# A nanobody against a bacterial nucleotidyltransferase family protein

## The starting design

The starting design was a nanobody (VHH) set against the edge of a strand in a bacterial nucleotidyltransferase family protein. The structures and binding outcomes described here were all computed, and none was measured.

Target sequence: MLNQQLILPHKKINSFCQKWNVVEFALFGSVLRSDFNQSSDVDVLVTFAPDSQTSLFDLAQMQIELQEIFSRPVDLVEKSSLKNPYRKSEIIESALIVFQSENQL

Starting nanobody, numbered sequentially rather than by an antibody scheme: EVQLVESGGGVVQPGGSLRLSCVASRIDFSSRHMAWYRQTPGNQRDWLATILSSGFRVYADSVKGRFTVSRDNAKNTVYLQMNSLRPEDTALYYCRDHRTGYWGQGTLVTVSS

The predicted pose of the binder on its target:
Amino acid sequence: MLNQQLILPHKKINSFCQKWNVVEFALFGSVLRSDFNQSSDVDVLVTFAPDSQTSLFDLAQMQIELQEIFSRPVDLVEKSSLKNPYRKSEIIESALIVFQSENQL
Amino acid sequence: EVQLVESGGGVVQPGGSLRLSCVASRIDFSSRHMAWYRQTPGNQRDWLATILSSGFRVYADSVKGRFTVSRDNAKNTVYLQMNSLRPEDTALYYCRDHRTGYWGQGTLVTVSS
């Protein structure tokens, strides 16, 4: 296999998480497949602080900002919105955490 | 009961290189994603790089082109090759299996000008 890698704009991701009170930011889905490449969409899983009041308008703006940060389509999923227990378990077990707040124990 | 032992840290001049190692035990290493983090006093741990069980690598842009993550499944070991080191790379470096909450002792890297 050729040199397979992804470079993440970690400083921008950290700033995004601070702005939106995201306590955990992870990638899932396509990043885990052997055919992942520079043109693949990015599936993002976010977890909010417990007292966050995130609206549907906020989620739409977050998705726009993430698409600018990653320079490609982003599918944004909130962890609390996962209802199918088999899908939820699959995503959580395979997710690639790239930001996690130190205030979370 | 995962155990993670980091090594290979030391003192190096700016522009220098170090290779960190992390030996993992009590996991099915070949099936796990392995990641490197670093921490300075009073700050949160920063994610640096992850190598998937498939060998796919993901890097923070802050280390782009300078750090390379690799793995040796026969030795249950993940490596971080660090080149072109800078004073801001001074930190305690940790590895982590993606699924556990355990942190090892870490290995200290000091880049002194």
């Amino acid at each position: 296999m050729l040199n397979q890698q992804l470079i993440l704009p970690h400083k921008k991701i950290n700033s995004f998480c601070q702005k939106w009170n995201v306590v955990e930011f992870a990638l899932f889905g396509s990043v885990l497949r052997s055919d992942f490449n520079q043109s693949s969409d990015v599936d993002v899983l976010v977890t909010f602080a417990p007292d966050s009041q995130t609206s549907l308008f906020d989620l739409a703006q977050m998705q726009i900002e993430l698409q600018e940060i990653f320079s490609r389509p982003v599918d944004l999923v909130e962890k609390s919105s996962l209802k199918n227990p088999y899908r939820k378990s699959e995503i959580i077990e395979s997710a690639l955490i790239v930001f996690q707040s130190e205030n979370q124990l | 009961e995962v155990q993670l032992v980091e090594s290979g840290g030391g003192v190096v001049q700016p522009g220098g290189s170090l290779r960190l190692s992390c030996v993992a035990s009590r996991i099915d290493f070949s099936s796990r994603h392995m990641a490197w983090y670093r921490q300075t006093p009073g700050n949160q741990r920063d994610w640096l790089a992850t190598i998937l069980s498939s060998g796919f690598r993901v890097y923070a842009d802050s280390v782009k082109g300078r750090f390379t993550v690799s793995r040796d499944n026969a030795k249950n070991t993940v490596y971080l090759q660090m080149n072109s080191l800078r004073p801001e790379d001074t930190a305690l470096y940790y590895c982590r299996d993606h699924r556990t909450g355990y942190w090892g002792q870490g290995t200290l890297v000091t880049v002194s000008s």

The binder's R57, Y59 and D61 formed backbone hydrogen bonds along the target's Q4, L6 and L8. Beside this pairing, the binder's W47, T50, L52 and V58 covered a hydrophobic patch comprising the target's L6, L8, L32, L96 and V98. Each variant was compared with the reference, meaning the best design up to that point.

## The paired strand and its flanking loops

The first variant combined R57T in CDR2 with R99S in CDR3, and predicted binding was much weaker. R57 had hydrogen-bonded through its backbone to the target's Q4 and L6 and touched Q5, while R99 only grazed the target's E93. The variant could not be placed reliably, leaving the responsible substitution unclear.

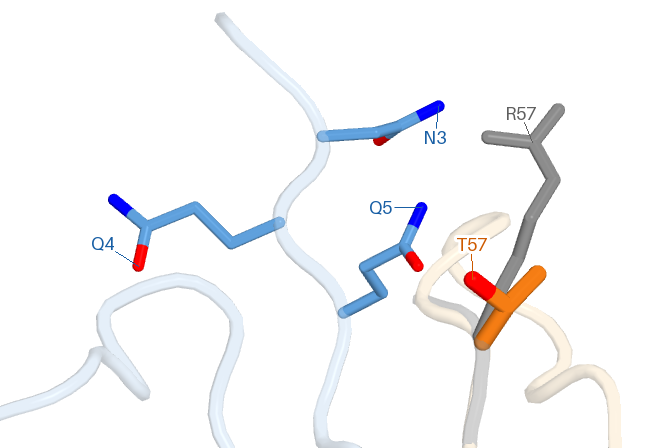
R57T near the target's N3, Q4 and Q5, with the old side chain gray, the new one orange and target residues blue. These views use one predicted model apiece and draw its polar contacts as dashes; the description keeps to bonds found in a majority of the models.

Pairing H33Y in CDR1 with V58P in CDR2 also greatly reduced predicted binding. H33 had just brushed the target's S94, whereas V58 rested against its L6, L8 and L96. No dependable complex emerged. Proline may have distorted the paired strand, though this variant did not separate the substitutions.

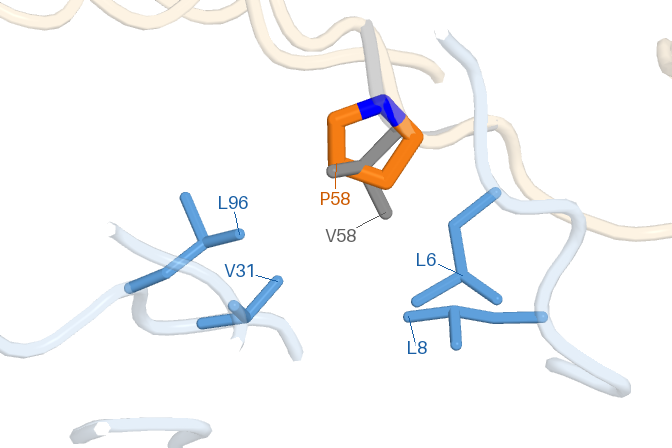
V58P laid onto the earlier design's pose, with the target's L6, L8, V31 and L96.

With S54N and F56L, both in CDR2, predicted binding was much stronger. S54 had lacked a steady contact, but the longer asparagine hydrogen-bonded to the backbone of the target's L32. L56 kept phenylalanine's contacts with the target's Q4 and Q5 and exchanged L6 for L32. Elsewhere, the binder's H33 gained a hydrogen bond to the target's S94 backbone, and its D46 gained one to N14. Together the substitutions seem to have seated the loop better against L32, and both entered the reference.

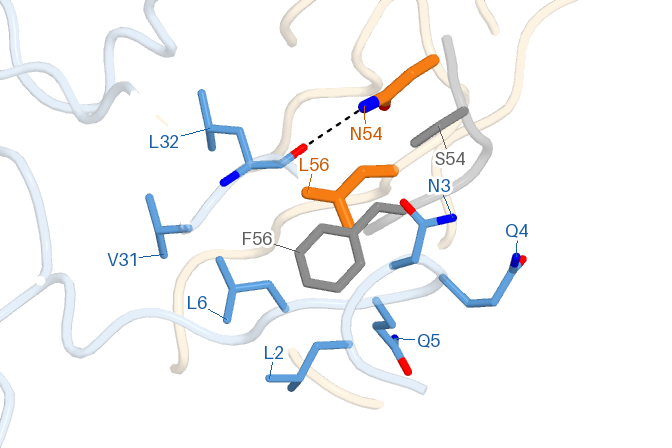
F56L and S54N with the target's L2 through L6, V31 and L32.

## The surface around the target's S94 and L96

The variant carrying H33L and H98G was expected to be a far weaker binder. H33 and CDR3's H98 had hydrogen-bonded to the target's backbone at S94 and E93, respectively. Neither leucine nor glycine has a side chain able to do this, which may explain why the binding position became uncertain.

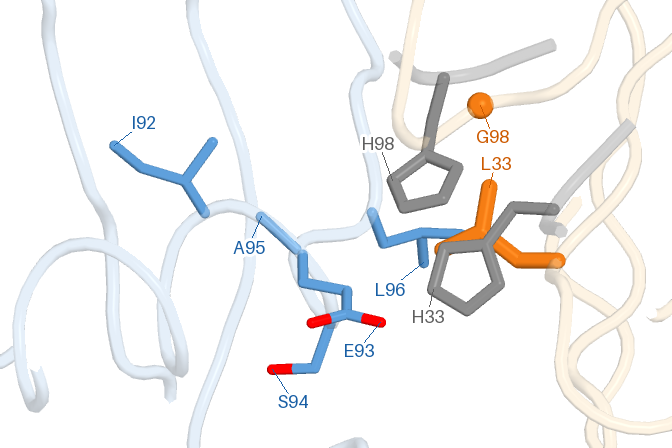
H33L and H98G beside the target's I92 through L96.

T50P, in CDR2, sharply reduced predicted binding on its own. Threonine had lain against the target's L96, and the proline variant found no convincing placement. Proline restricts the backbone and lacks an amide hydrogen, so it probably disturbed the binder strand supporting this contact.

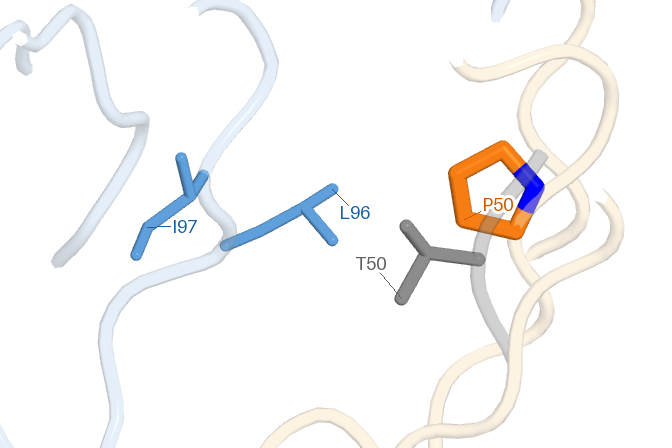
T50P with the target's L96 and I97.

When H33Y was tried alone, predicted binding improved. Tyrosine retained histidine's contact with the target's S94 and the hydrogen bond to its backbone, and it also reached L96. A larger ring with a polar tip appears to suit this spot, where exposed backbone borders a hydrophobic side chain. Y33 joined the reference. The result also pointed to V58P as the likely problem in the earlier pair, although the background had since changed.

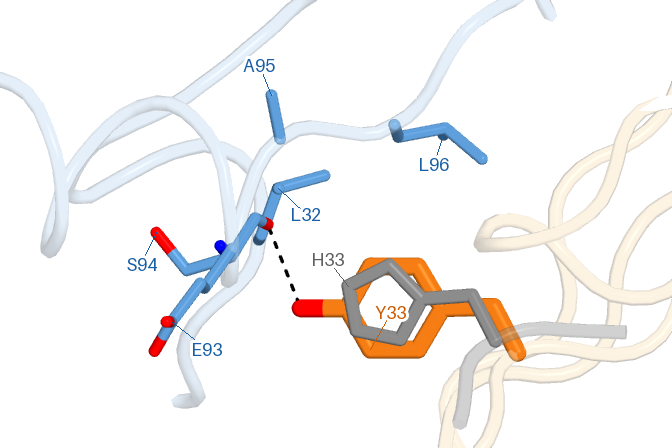
H33Y with the target's L32 and E93 through L96.

## CDR2 and CDR3 side chains

Together, L56T and V58I were expected to reduce affinity greatly. L56 had touched the target's Q4, Q5 and L32, but the shorter threonine only skimmed Q4. I58 kept the target's L6 and L8 and lost L96. The binder's Y33 left S94 and L96 for L32, while its Y37 and Q44 picked up the target's I97 backbone and F99, respectively. The binder seems to have shifted, with the new contacts failing to compensate.

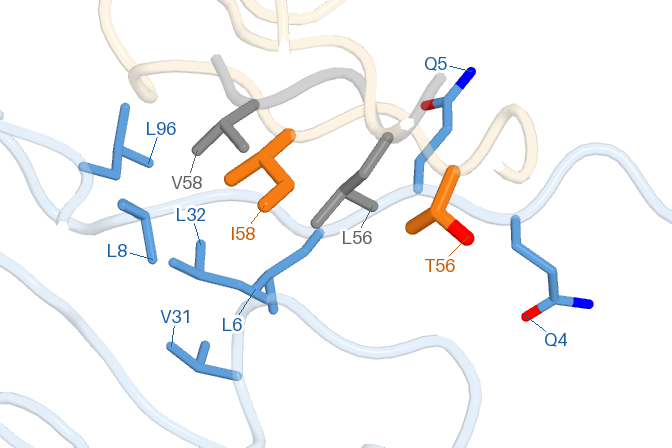
V58I and L56T with the target's Q4, Q5, L6, L8, V31, L32 and L96.

Predicted binding was far weaker for L52Y with Y59T. L52 had bridged the target's L32 and L96, and Y59 had lain across its Q5 and I7. The resulting pose was too uncertain to interpret. Tyrosine may have crowded the first site, or threonine may have covered too little of the second.

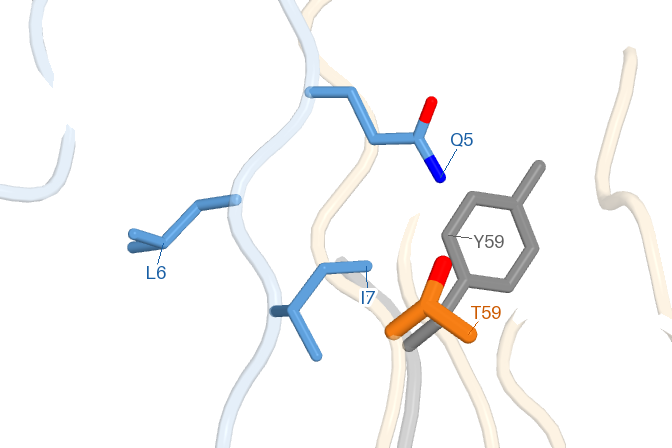
Y59T beside the target's Q5, L6 and I7.

R99K left predicted binding essentially unchanged. Lysine formed a salt bridge with the target's E93, which arginine had hardly reached. Charge pairs at an interface's rim compete with water and often add little, which may apply here. The reference kept R99.

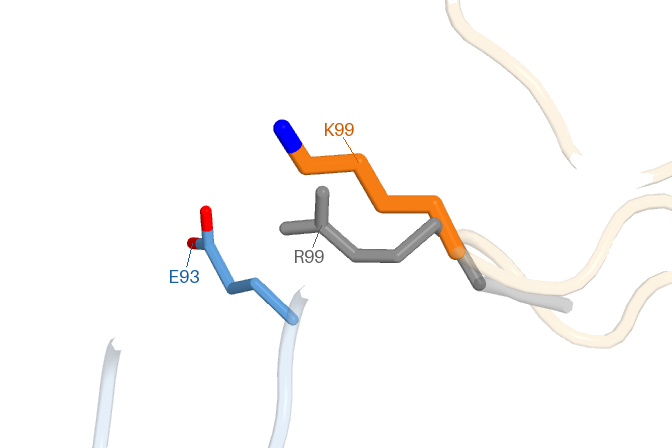
R99K and the target's E93.

Predicted binding was also about the same with L52I. Isoleucine stayed against the target's L32 but gave up L96, suggesting that a similarly sized aliphatic side chain could serve without touching both. L52 was retained.

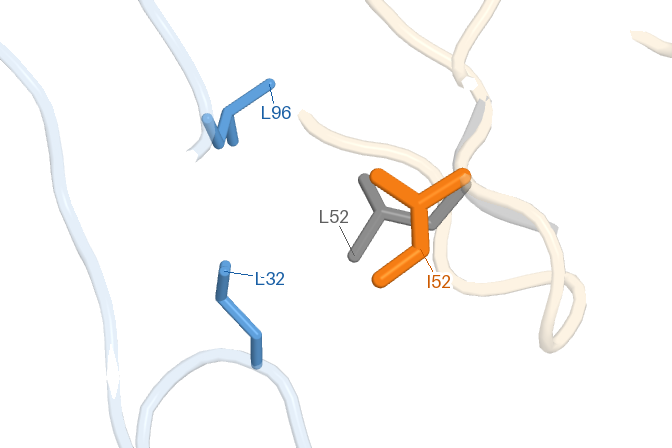
L52I with the target's L32 and L96.

Combining N54M and Y59Q gave much weaker predicted binding. Methionine lost asparagine's hydrogen bond to the target's L32 backbone and made no steady contact in its place. Q59 preserved the backbone pairing with the target's L6 and L8 and still touched I7, but lost Q5. Keeping that pairing was evidently not enough, though either side chain could have caused the decline.

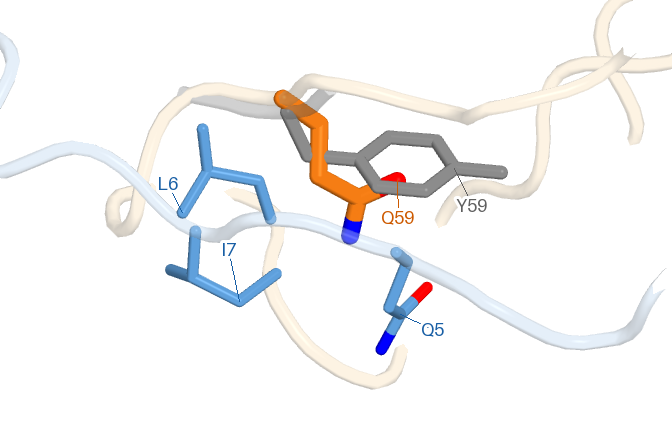
Y59Q with the target's Q5, L6 and I7.

The N54V and L56F variant was expected to be a much weaker binder. Both original residues had engaged the target's L32, and their replacements yielded no trustworthy pose. Valine cannot reproduce asparagine's side-chain hydrogen bond. Phenylalanine had been accommodated in the starting design, but its return undid part of the earlier favorable pair.

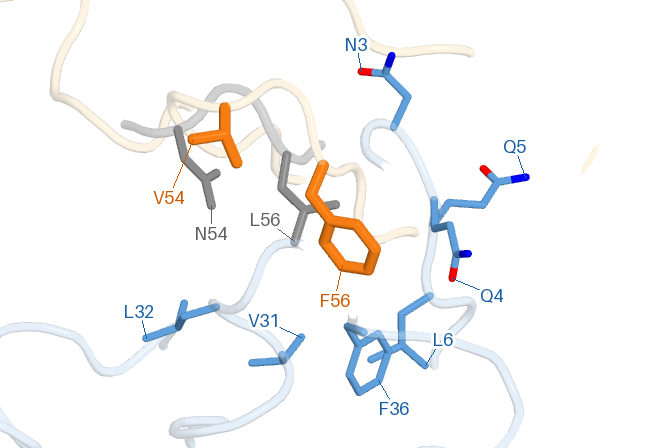
L56F and N54V with the target's N3 through L6, V31, L32 and F36.

## CDR1 and the neighboring contacts

For Y33P with Y59L, predicted binding was greatly reduced. Proline lost tyrosine's hold on the target's S94 and L96, whereas L59 kept the contacts and backbone bonds of Y59. The binder's R45 also lost the target's E102, and its L56 lost L32. This pattern suggests position 33 as the main cause without proving leucine harmless at 59.

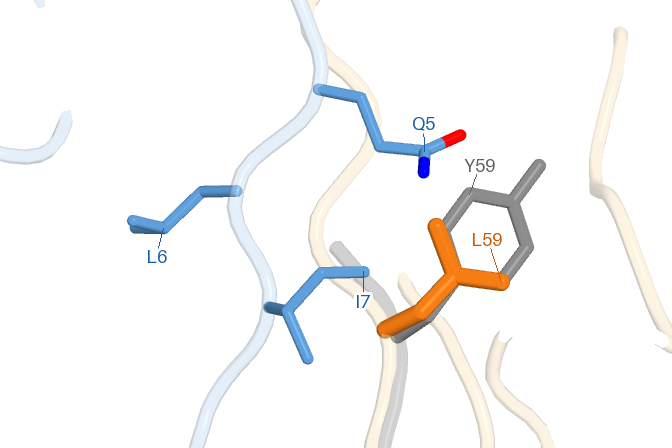
Y59L beside the target's Q5, L6 and I7.

Y33V alone made predicted binding far weaker, and the binder could no longer be positioned with confidence. Valine is short and nonpolar, so it presumably could neither hydrogen-bond to the target's S94 backbone nor reach across to L96.

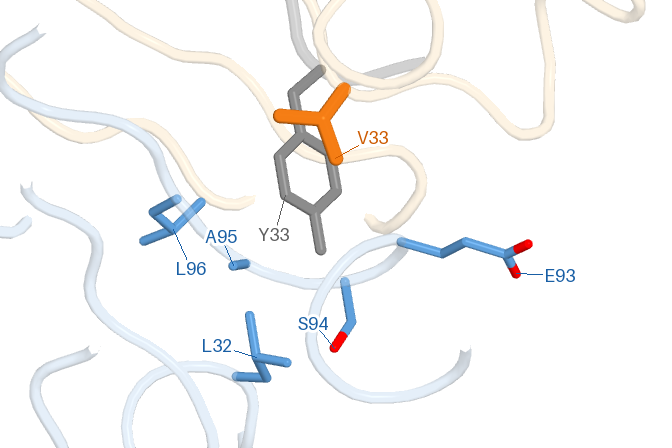
Y33V with the target's L32 and E93 through L96.

Y33R together with R57Y was expected to lower affinity substantially. Y33 had engaged the target's S94 and L96, while R57 now contributed only backbone bonds to Q4 and L6. No reliable arrangement was found. Flexible, charged arginine may be a poor substitute for the ring, but the effect of R57Y could not be separated.

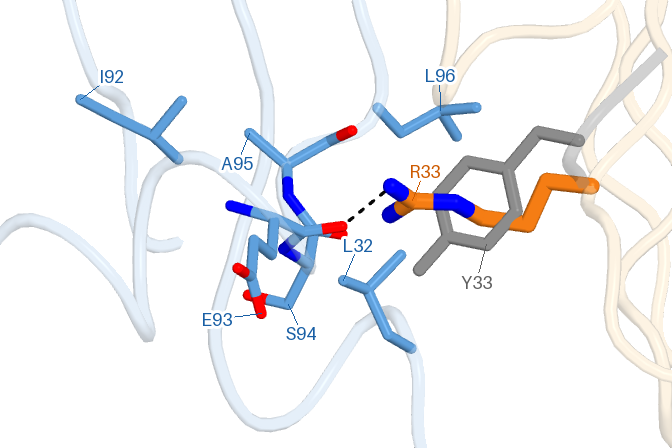
Y33R with the target's L32 and I92 through L96.

With L52F and R57Q, predicted binding was again much weaker and the placement doubtful. Glutamine could in principle keep R57's backbone bonds to the target's Q4 and L6. Suspicion therefore falls on fitting a ring where leucine had met the target's L32 and L96, as with L52Y, although neither aromatic residue was tested alone.

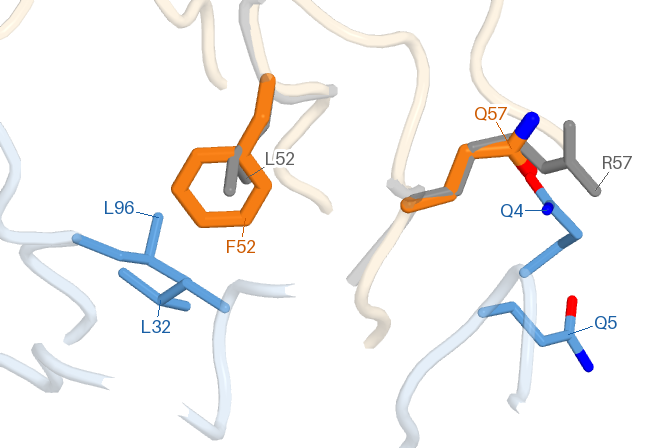
L52F and R57Q laid onto the earlier design's pose, with the target's Q4, Q5, L32 and L96.

The L56D and Y59R combination greatly weakened predicted binding. It put charges where uncharged side chains had met the target's Q4, Q5 and L32 on one hand and Q5 and I7 on the other. Stripping water from those charges could be costly, but there was no credible pose in which to check this.

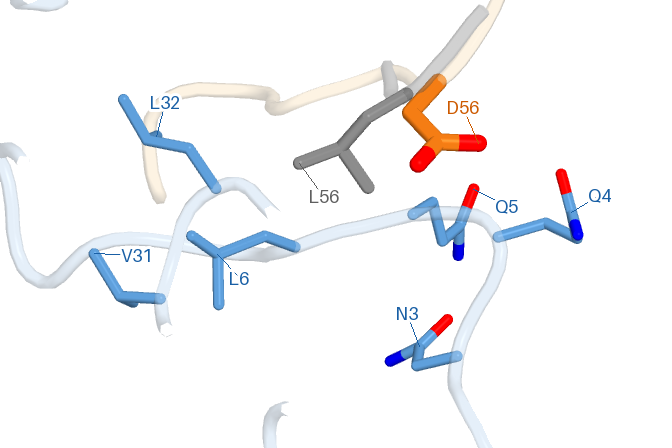
L56D laid onto the earlier design's pose, with the target's N3 through L6, V31 and L32.

## CDR3 and the target's E93 to I97

H98Q with R99K was expected to enhance affinity. Histidine had hydrogen-bonded to the target's E93 backbone. Glutamine instead bonded to the backbone of A95 and I97 and rested against I97, a role suited to an amide that can both donate and accept hydrogen bonds. K99 made no steady contact this time. Since R99K alone had changed little, H98Q probably supplied the gain. Both were kept.

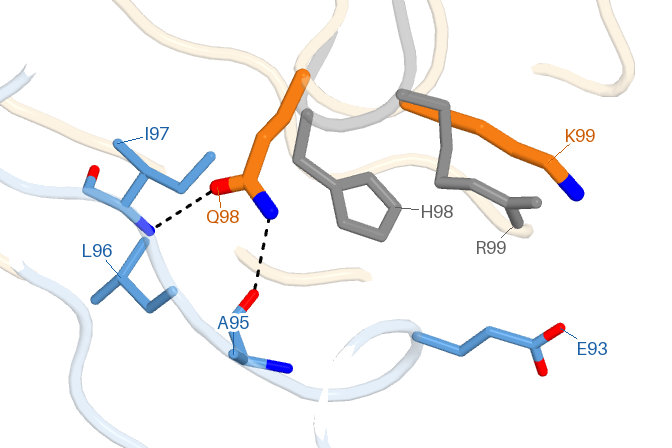
H98Q and R99K with the target's E93, A95, L96 and I97.

## What the target wants from a binder

The best design carried H33Y, S54N, F56L, H98Q and R99K. Its predicted binding was much stronger than that of the starting design, and its interface was modelled with confidence.

Final sequence: EVQLVESGGGVVQPGGSLRLSCVASRIDFSSRYMAWYRQTPGNQRDWLATILSNGLRVYADSVKGRFTVSRDNAKNTVYLQMNSLRPEDTALYYCRDQKTGYWGQGTLVTVSS

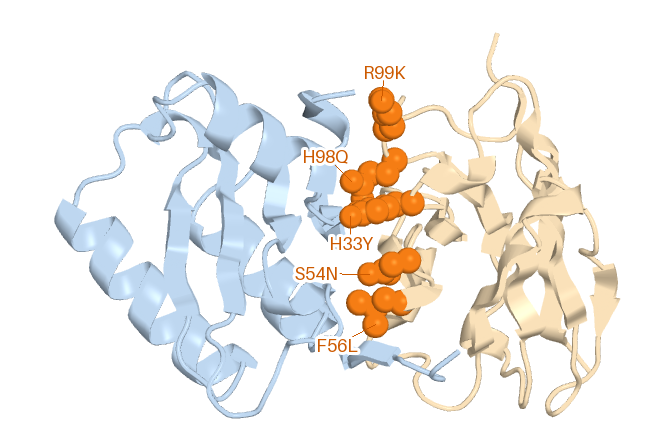
The final complex, with the target pale blue, the binder pale orange and side chains that differ from the start as orange spheres.

The predictions favor backbone pairing of binder positions 57, 59 and 61 with the target's Q4, L6 and L8, next to a covered hydrophobic patch. The binder's W47, T50, V58 and L56 supplied much of that cover, with leucine or isoleucine serving at 52. Y59 lay over the target's Q5 and I7, though it was never replaced alone, and W47 was never varied.

Around the patch, the predictions favor side chains that hydrogen-bond to exposed target backbone: tyrosine at 33 for S94, asparagine at 54 for L32, and glutamine at 98 for A95 and I97. A salt bridge from position 99 brought no evident predicted benefit.

The clearest things to avoid are proline at 50 and valine at 33. Evidence from paired substitutions also argues, less firmly, against proline at 33 or 58, aromatic rings at 52, nonpolar residues at 54, and short polar or charged residues at 56.